Antibody Fv edits at a loop and strand site on a tail terminator

The site on this target, a tail terminator from Microbacteriaceae, poses a mixed chemical problem. An acidic loop runs into a short hydrophobic strand, followed by a loop that combines charged, polar and nonpolar residues. A binder has to cover the nonpolar surface while offering partners to the charges and backbone groups that it shields from water.

Target sequence: MSDDQTVRAYLVEQLNLPDDWLVIPEQRFPETLSVTTVVLQHTRIEHLAAAPIGNLEHQVVLSVLDPHTDIAAAENALDDAVTEVIGRIDAHSRIGWTTADKVMHRDTYPAWNITLTVITGRPPLPAPPEAE

Starting antibody Fv: VH: EVQLLESGGGLVQPGGSLRLSCAASGFTVRDSYISWVRQAPGKGLEWVSAISRGEGSTYYADSVKGRFTISRDNSKNTLYLQMNSLRAEDTAVYYCAKQKNGLAYWGQGTLVTVSS VL: DIQMTQSPSSLSASVGDRVTITCRASQSILYLLNWYQQKPGKAPKLLIYAASILQSGVPSRFSGSGSGTDFTLTISSLQPEDFATYYCQQNNFGGPQTFGQGTKVEIK

Structure prediction before any mutation:
């Protein structure tokens, strides 16, 4: 286990996305899809204005991509997938989301881009403290 | 913490039957994609069967199709492999493994020996 | 069904060597190829998924490449703990999950 766990790796662990999805914790989009695919992009780090020194807000875009080529099937599958993801985000007090935007990835694959927020501070989030 | 614990292996005669169990902790088998993988002594890995999450679509290797049945008991959080019409070539250590991108979590395995 | 063929079946190498193992699928599996390491008496360990993505906790000396039918696992500088058997596996998330026959990496 690496001692440099990224915010993206933390999110993969905490969200526990479905076993039959492919989760890519880096900005690397497959050219062709054959399975529901999630890509994480760490896009921004901000200092929290009202927080103790050292607290940061991270912005991560979670892209959910559907492999169906039939538009109706793709939209139905993505509606289910977005609902699944948002439900898992809402179960965590340190993980939030601000927007979910429907897009076309590479003009081929319908996708949802969900903007996540993660707050980190001096204590590590998951490893030392046992209580939430 | 995700853990899988296989049990139910043992010695059985050709033509006999055996049921393997995979007790899960730290996750729910209903919500999981889980496989059985076997390894004959001194040989490579052979995928045997898988069950998908939710509705539970089942998949089997050709070598076991019609003889083995994968199932789960959600109330006991346990996966099963019912093995019928056992043959000598079914002798192996049987692992259950949970998918997360690949087979990321494995049990310790249980030995099945088919011999007269 | 899809056949997975690894090459070589075994190899001997010294600490520090660059090791390359190949895997060929009988038909295209796109990028849905995983690599595993297994040491005697232990369950396999996932190293790489989706052809090239390193599993968490796996050292960066391991890398994977390829797509379609031809795939490669590379260990850039072999370490003592890397002597093991390596397996490729196709996994399309909804069907058979076929393994290659394995490649044993032995100390020279």

All structures and outcomes here are computed rather than measured, with each edit judged by how its modelled interface is rated. Binder residues are marked HC (heavy chain) or LC (light chain), unmarked residues belong to the target, and numbering is sequential along each chain. Each step makes one edit to the reference, the best design up to that point.

1. The edit is methionine in place of LC Tyr31, a CDR-L1 residue that rests against Leu22 and Pro30 and hydrogen bonds to the backbone of Thr32. Predicted binding is weaker, and the starting design remains the reference. Methionine keeps only the Pro30 contact, and HC Asn101 also loses its packing against Leu22. A flexible side chain without a hydroxyl probably cannot match tyrosine's combination of flat surface and hydrogen bonding.

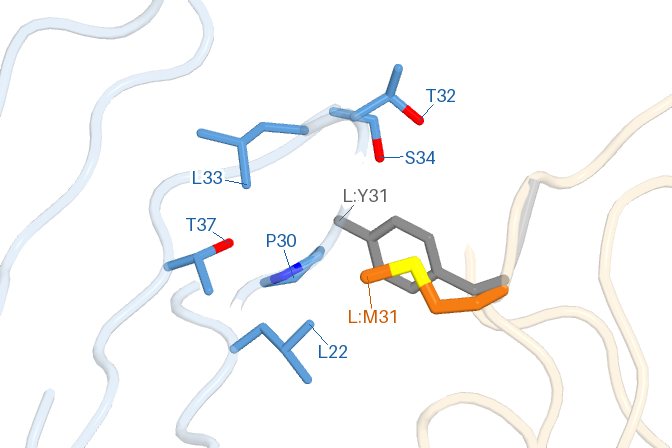
Methionine (orange) in place of LC Tyr31 (gray), with target residues including Leu22, Pro30 and Thr32 in blue. Here and below, any dashes link polar atoms that lie close in one sampled model; the discussion ignores those that don't recur across predictions.

2. This step puts asparagine in place of HC Lys98, which forms a salt bridge from CDR-H3 to Asp19. The result is far weaker predicted binding, so lysine stays. The variant has no reliable modelled pose from which to read new contacts. Asparagine is shorter and neutral, which suggests that the acidic loop needs the reach or the charge of lysine here.

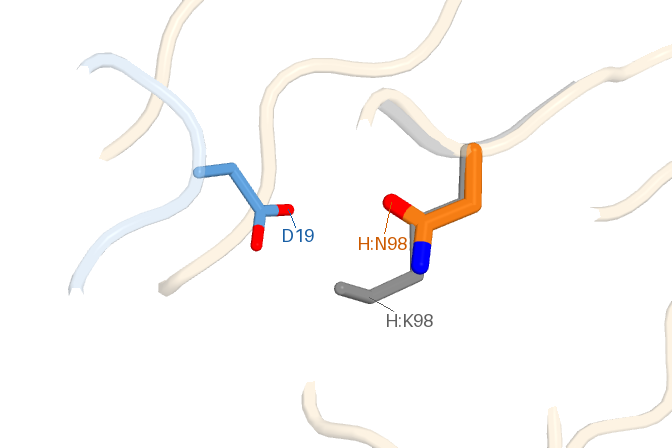
Asparagine in place of HC Lys98, overlaid on the earlier design's pose beside target Asp19.

3. In CDR-L2, phenylalanine goes in place of LC Ile53, whose side chain lies against Ile24. Predicted binding is stronger, and this variant becomes the reference. The ring keeps the Ile24 contact and extends to Glu26 and Arg28. Nearby, LC Tyr31 gains packing against Leu33 and moves its hydrogen bond from the backbone of Thr32 to that of Ser34, while LC Tyr49 loses its bond to the Val23 backbone. The gain likely comes from a broader side chain that spans both the strand and the adjoining loop.

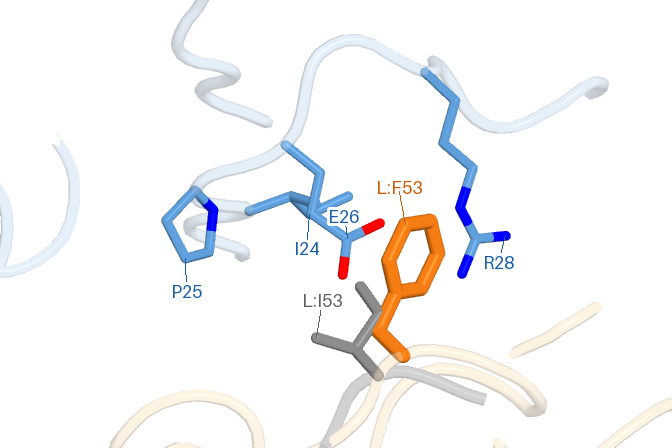
Phenylalanine in place of LC Ile53, with target Ile24, Pro25, Glu26 and Arg28.

4. Glutamine is tried in place of LC Tyr49, a framework residue that sits against Leu22. Predicted binding becomes much weaker, and the edit is dropped. The Fv can no longer be placed on the target with confidence. A plausible reading is that Leu22 needs the cover of a broad ring, which a flexible polar amide supplies poorly.

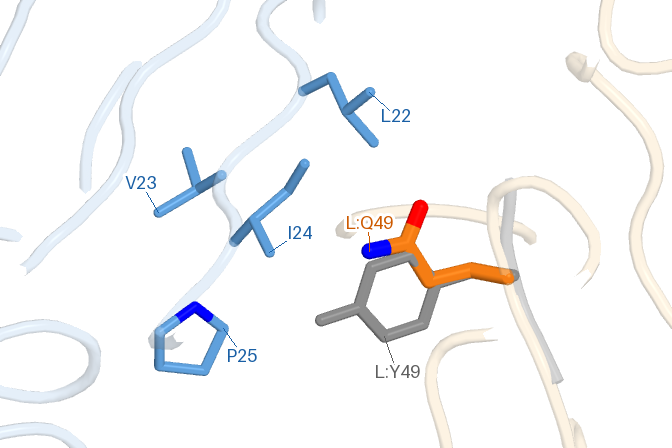
Glutamine in place of LC Tyr49, overlaid on the earlier design's pose near target Leu22, Val23, Ile24 and Pro25.

5. The edit in CDR-H1 is tyrosine in place of HC Ser32, which only grazes Asp19. The variant has weaker predicted binding than the reference and is set aside. Tyrosine hydrogen bonds to the side chain and backbone of Asn16 and packs against Asn16 and Asp19, while HC Gln99 gains a bond to the Asp19 backbone. However, HC Lys98 loses its salt bridge to Asp19, HC Lys100 its bond to Asn16, and HC Tyr33 its packing against Asp19. The bulky ring appears to displace interactions worth more than those it adds.

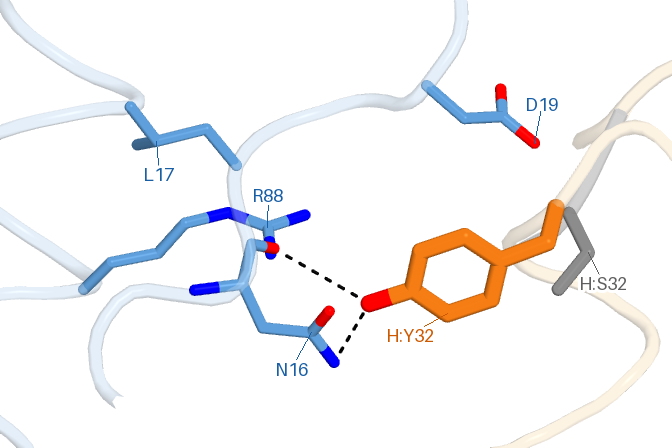
Tyrosine in place of HC Ser32, with target Asn16, Leu17, Asp19 and Arg88.

6. Aspartate goes in place of HC Asn101, a CDR-H3 residue that touches Leu22 and hydrogen bonds to the Val23 backbone. Predicted binding is far weaker, and asparagine is retained. No dependable pose emerges, so the explanation rests on chemistry. Aspartate has nearly the same shape, but its side chain cannot donate a hydrogen bond. Its negative charge is also likely to be unwelcome against a hydrophobic strand beside an acidic loop.

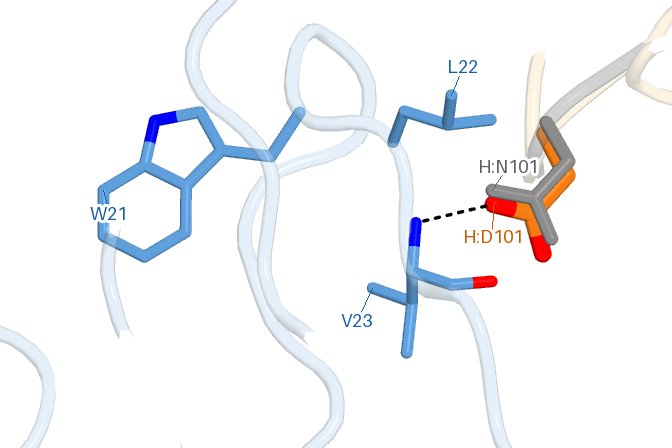
Aspartate in place of HC Asn101, with target Trp21, Leu22 and Val23.

7. This step puts arginine in place of HC Lys100 in CDR-H3. The lysine forms a salt bridge with Asp19 and hydrogen bonds to Asn16 and the Leu17 backbone. Stronger predicted binding makes this variant the reference, with LC Phe53 carried along. Arginine bonds to the backbones of Leu17, Pro18 and Trp21 and packs against Asp19 and Val23. HC Gln99 gains a bond to the Asp19 backbone, while HC Tyr33 stops packing against that residue. The flat guanidinium group donates hydrogen bonds in several directions, which probably suits this loop's backbone well enough to outweigh the lost salt bridge and Asn16 bond.

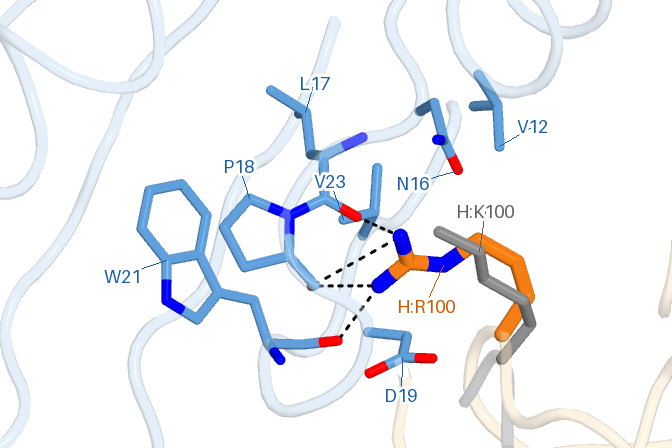
Arginine in place of HC Lys100, with target residues including Asn16, Leu17, Pro18, Asp19, Trp21 and Val23.

8. Leucine is tried in place of LC Phe53, which in the current reference contacts Ile24, Glu26, Arg28, Phe29 and Pro30. Predicted binding is weaker, so phenylalanine stays. Leucine reaches only Ile24 and Arg28, and the backbone of LC Ser52 loses its hydrogen bond to Arg28. Hydrophobic character alone seems insufficient, since leucine, like the original isoleucine, covers less of the loop than the ring does.

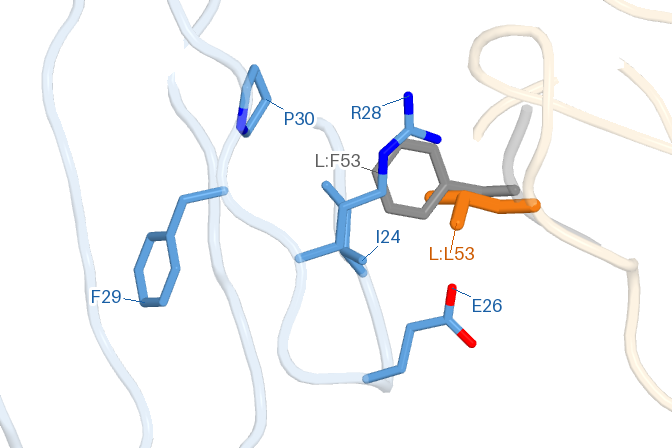
Leucine in place of LC Phe53, with target Ile24, Glu26, Arg28, Phe29 and Pro30.

9. The edit is valine in place of HC Arg100, which bonds to the backbones of Leu17, Pro18 and Trp21 and lies against Asp19 and Val23. This gives much weaker predicted binding and is not kept. Valine makes only glancing contact with Asp19. It lacks the length, positive charge and hydrogen bond donors that lysine and arginine share, which likely explains the size of the loss.

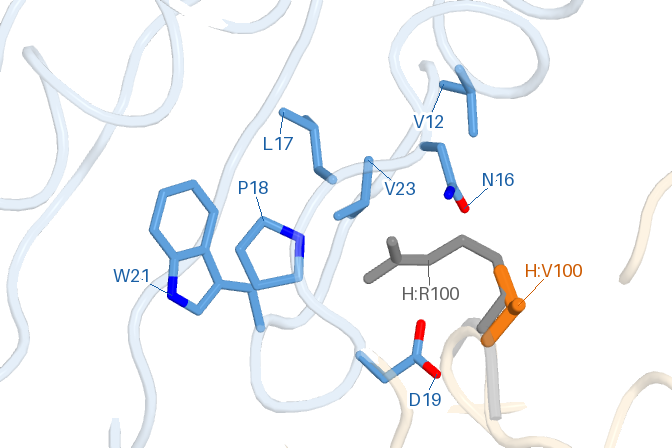
Valine in place of HC Arg100, with target residues including Leu17, Pro18, Asp19, Trp21 and Val23.

10. Alanine goes in place of LC Phe53, whose ring lies across Ile24, Glu26, Arg28, Phe29 and Pro30. Predicted binding is far weaker, and the reference stands. Alanine merely brushes Glu26 and Arg28. LC Tyr31 gains contact with Leu22 but loses its hydrogen bonds to Ser34, and HC Arg100 no longer packs against Asp19. Removing the ring probably uncovers this patch and lets the wider interface shift.

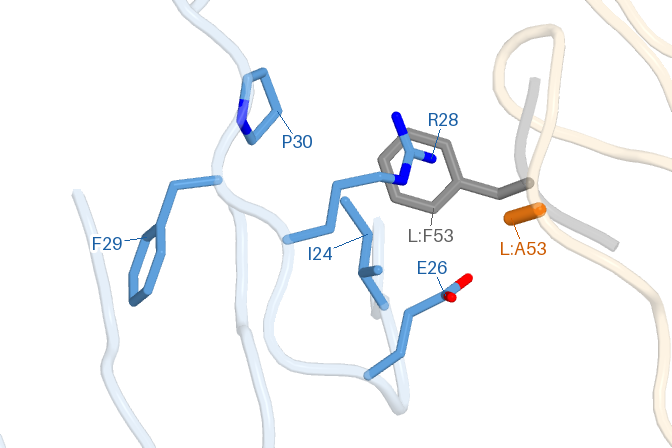
Alanine in place of LC Phe53, with target Ile24, Glu26, Arg28, Phe29 and Pro30.

11. In CDR-L2, glutamate goes in place of LC Ser52, which hydrogen bonds to Arg28 through both its backbone and its side chain. Predicted binding is essentially unchanged, and the reference keeps serine. Glutamate forms a salt bridge with Arg28, while LC Phe53 loses contact with Glu26. The new charge pair appears to be worth about as much as the contacts it replaces.

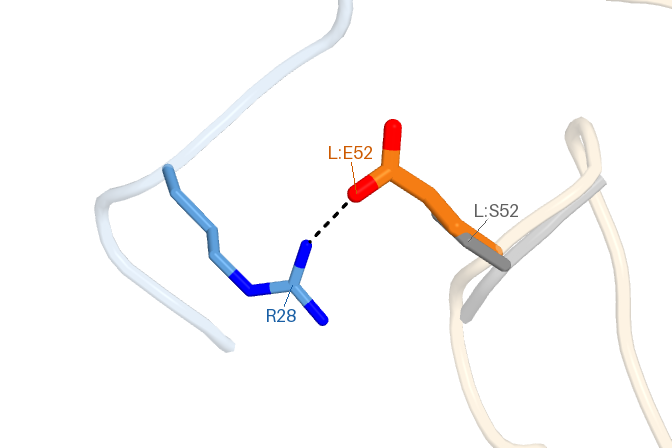
Glutamate in place of LC Ser52, with target Arg28.

12. This step puts glutamine in place of LC Phe53, the residue covering Ile24, Glu26, Arg28, Phe29 and Pro30. The outcome is much weaker predicted binding, and the edit is discarded. Glutamine touches only Ile24. LC Tyr31 also loses its bond to the Ser34 side chain, and the LC Ser52 backbone its bond to Arg28. Because the similarly sized leucine costs less, the position seems to reward nonpolar surface as well as size.

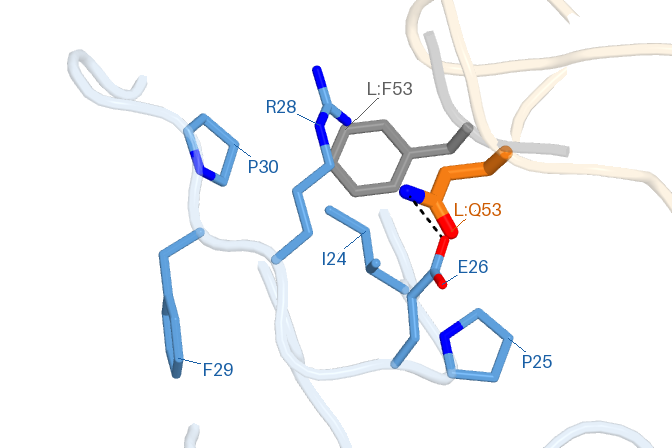
Glutamine in place of LC Phe53, with target residues including Ile24, Glu26, Arg28, Phe29 and Pro30.

13. Glutamate is tried in place of LC Phe93, a CDR-L3 residue nestled against Asp20, Trp21, Leu22 and Val35. Predicted binding weakens, so phenylalanine is retained. Glutamate keeps only the Asp20 contact, and HC Gln99 trades its hydrogen bond to the Asp19 backbone for simple packing. The likely costs are the lost nonpolar contacts and a negative charge placed next to Asp20.

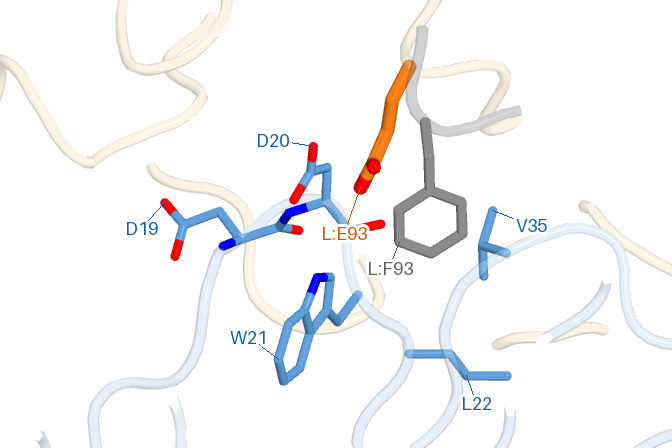
Glutamate in place of LC Phe93, with target Asp19, Asp20, Trp21, Leu22 and Val35.

14. The edit is tryptophan in place of LC Asn92, a CDR-L3 residue in faint contact with Val35. Predicted binding is weaker, and the reference is unchanged. Tryptophan finds no consistent contact with the target. LC Phe93 loses its packing against Trp21 and HC Arg100 its packing against Asp19, while HC Gln99 touches Asp19 instead of bonding to its backbone. The large ring may unsettle the surrounding interface, though the contacts do not show how.

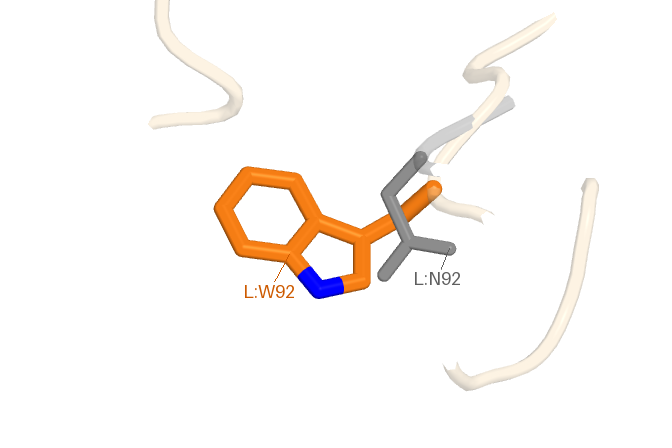
Tryptophan in place of LC Asn92, with no target residue near enough to be drawn.

The best design overall is the reference from step 7, with phenylalanine in place of LC Ile53 and arginine in place of HC Lys100. Its predicted binding is far stronger than that of the starting Fv, and its interface is modelled with confidence.

Final design: VH: EVQLLESGGGLVQPGGSLRLSCAASGFTVRDSYISWVRQAPGKGLEWVSAISRGEGSTYYADSVKGRFTISRDNSKNTLYLQMNSLRAEDTAVYYCAKQRNGLAYWGQGTLVTVSS VL: DIQMTQSPSSLSASVGDRVTITCRASQSILYLLNWYQQKPGKAPKLLIYAASFLQSGVPSRFSGSGSGTDFTLTISSLQPEDFATYYCQQNNFGGPQTFGQGTKVEIK

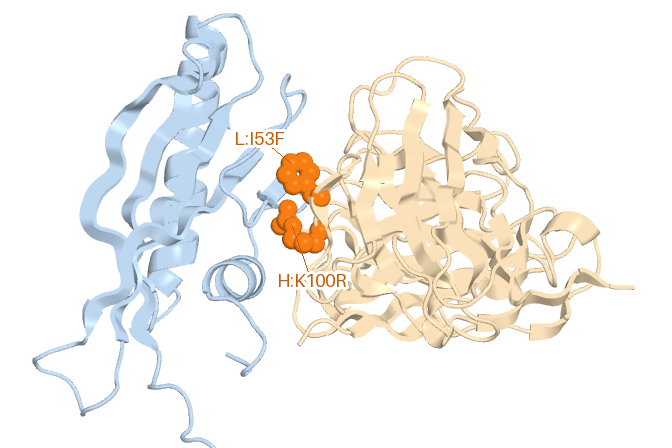
The whole final complex, with the target in pale blue, the binder in pale orange, and the changed side chains, LC Phe53 and HC Arg100, as orange spheres.

At the acidic loop, the predictions favor long, positively charged side chains. HC Lys98 pairs with Asp19, and HC Arg100 bonds to the surrounding backbone, where it does better than lysine. HC Arg53 also pairs with Asp20, although no step tests it. Along the strand, the preference is for a neutral hydrogen bond donor, HC Asn101, at the Val23 backbone, and for the aromatic rings of LC Tyr49 and LC Phe93 around Leu22. From Ile24 into the following loop, the predictions favor the broad nonpolar ring of LC Phe53, with LC Tyr31 providing both packing and hydrogen bonds. LC position 52 accepts either serine or glutamate opposite Arg28.

The predictions disfavor short neutral residues at HC positions 98 and 100, negative charge at HC position 101 or LC position 93, and smaller or more polar replacements for the light chain's contacting rings. They also disfavor bulky rings at the marginal HC position 32 and LC position 92, where added size comes at the expense of existing contacts.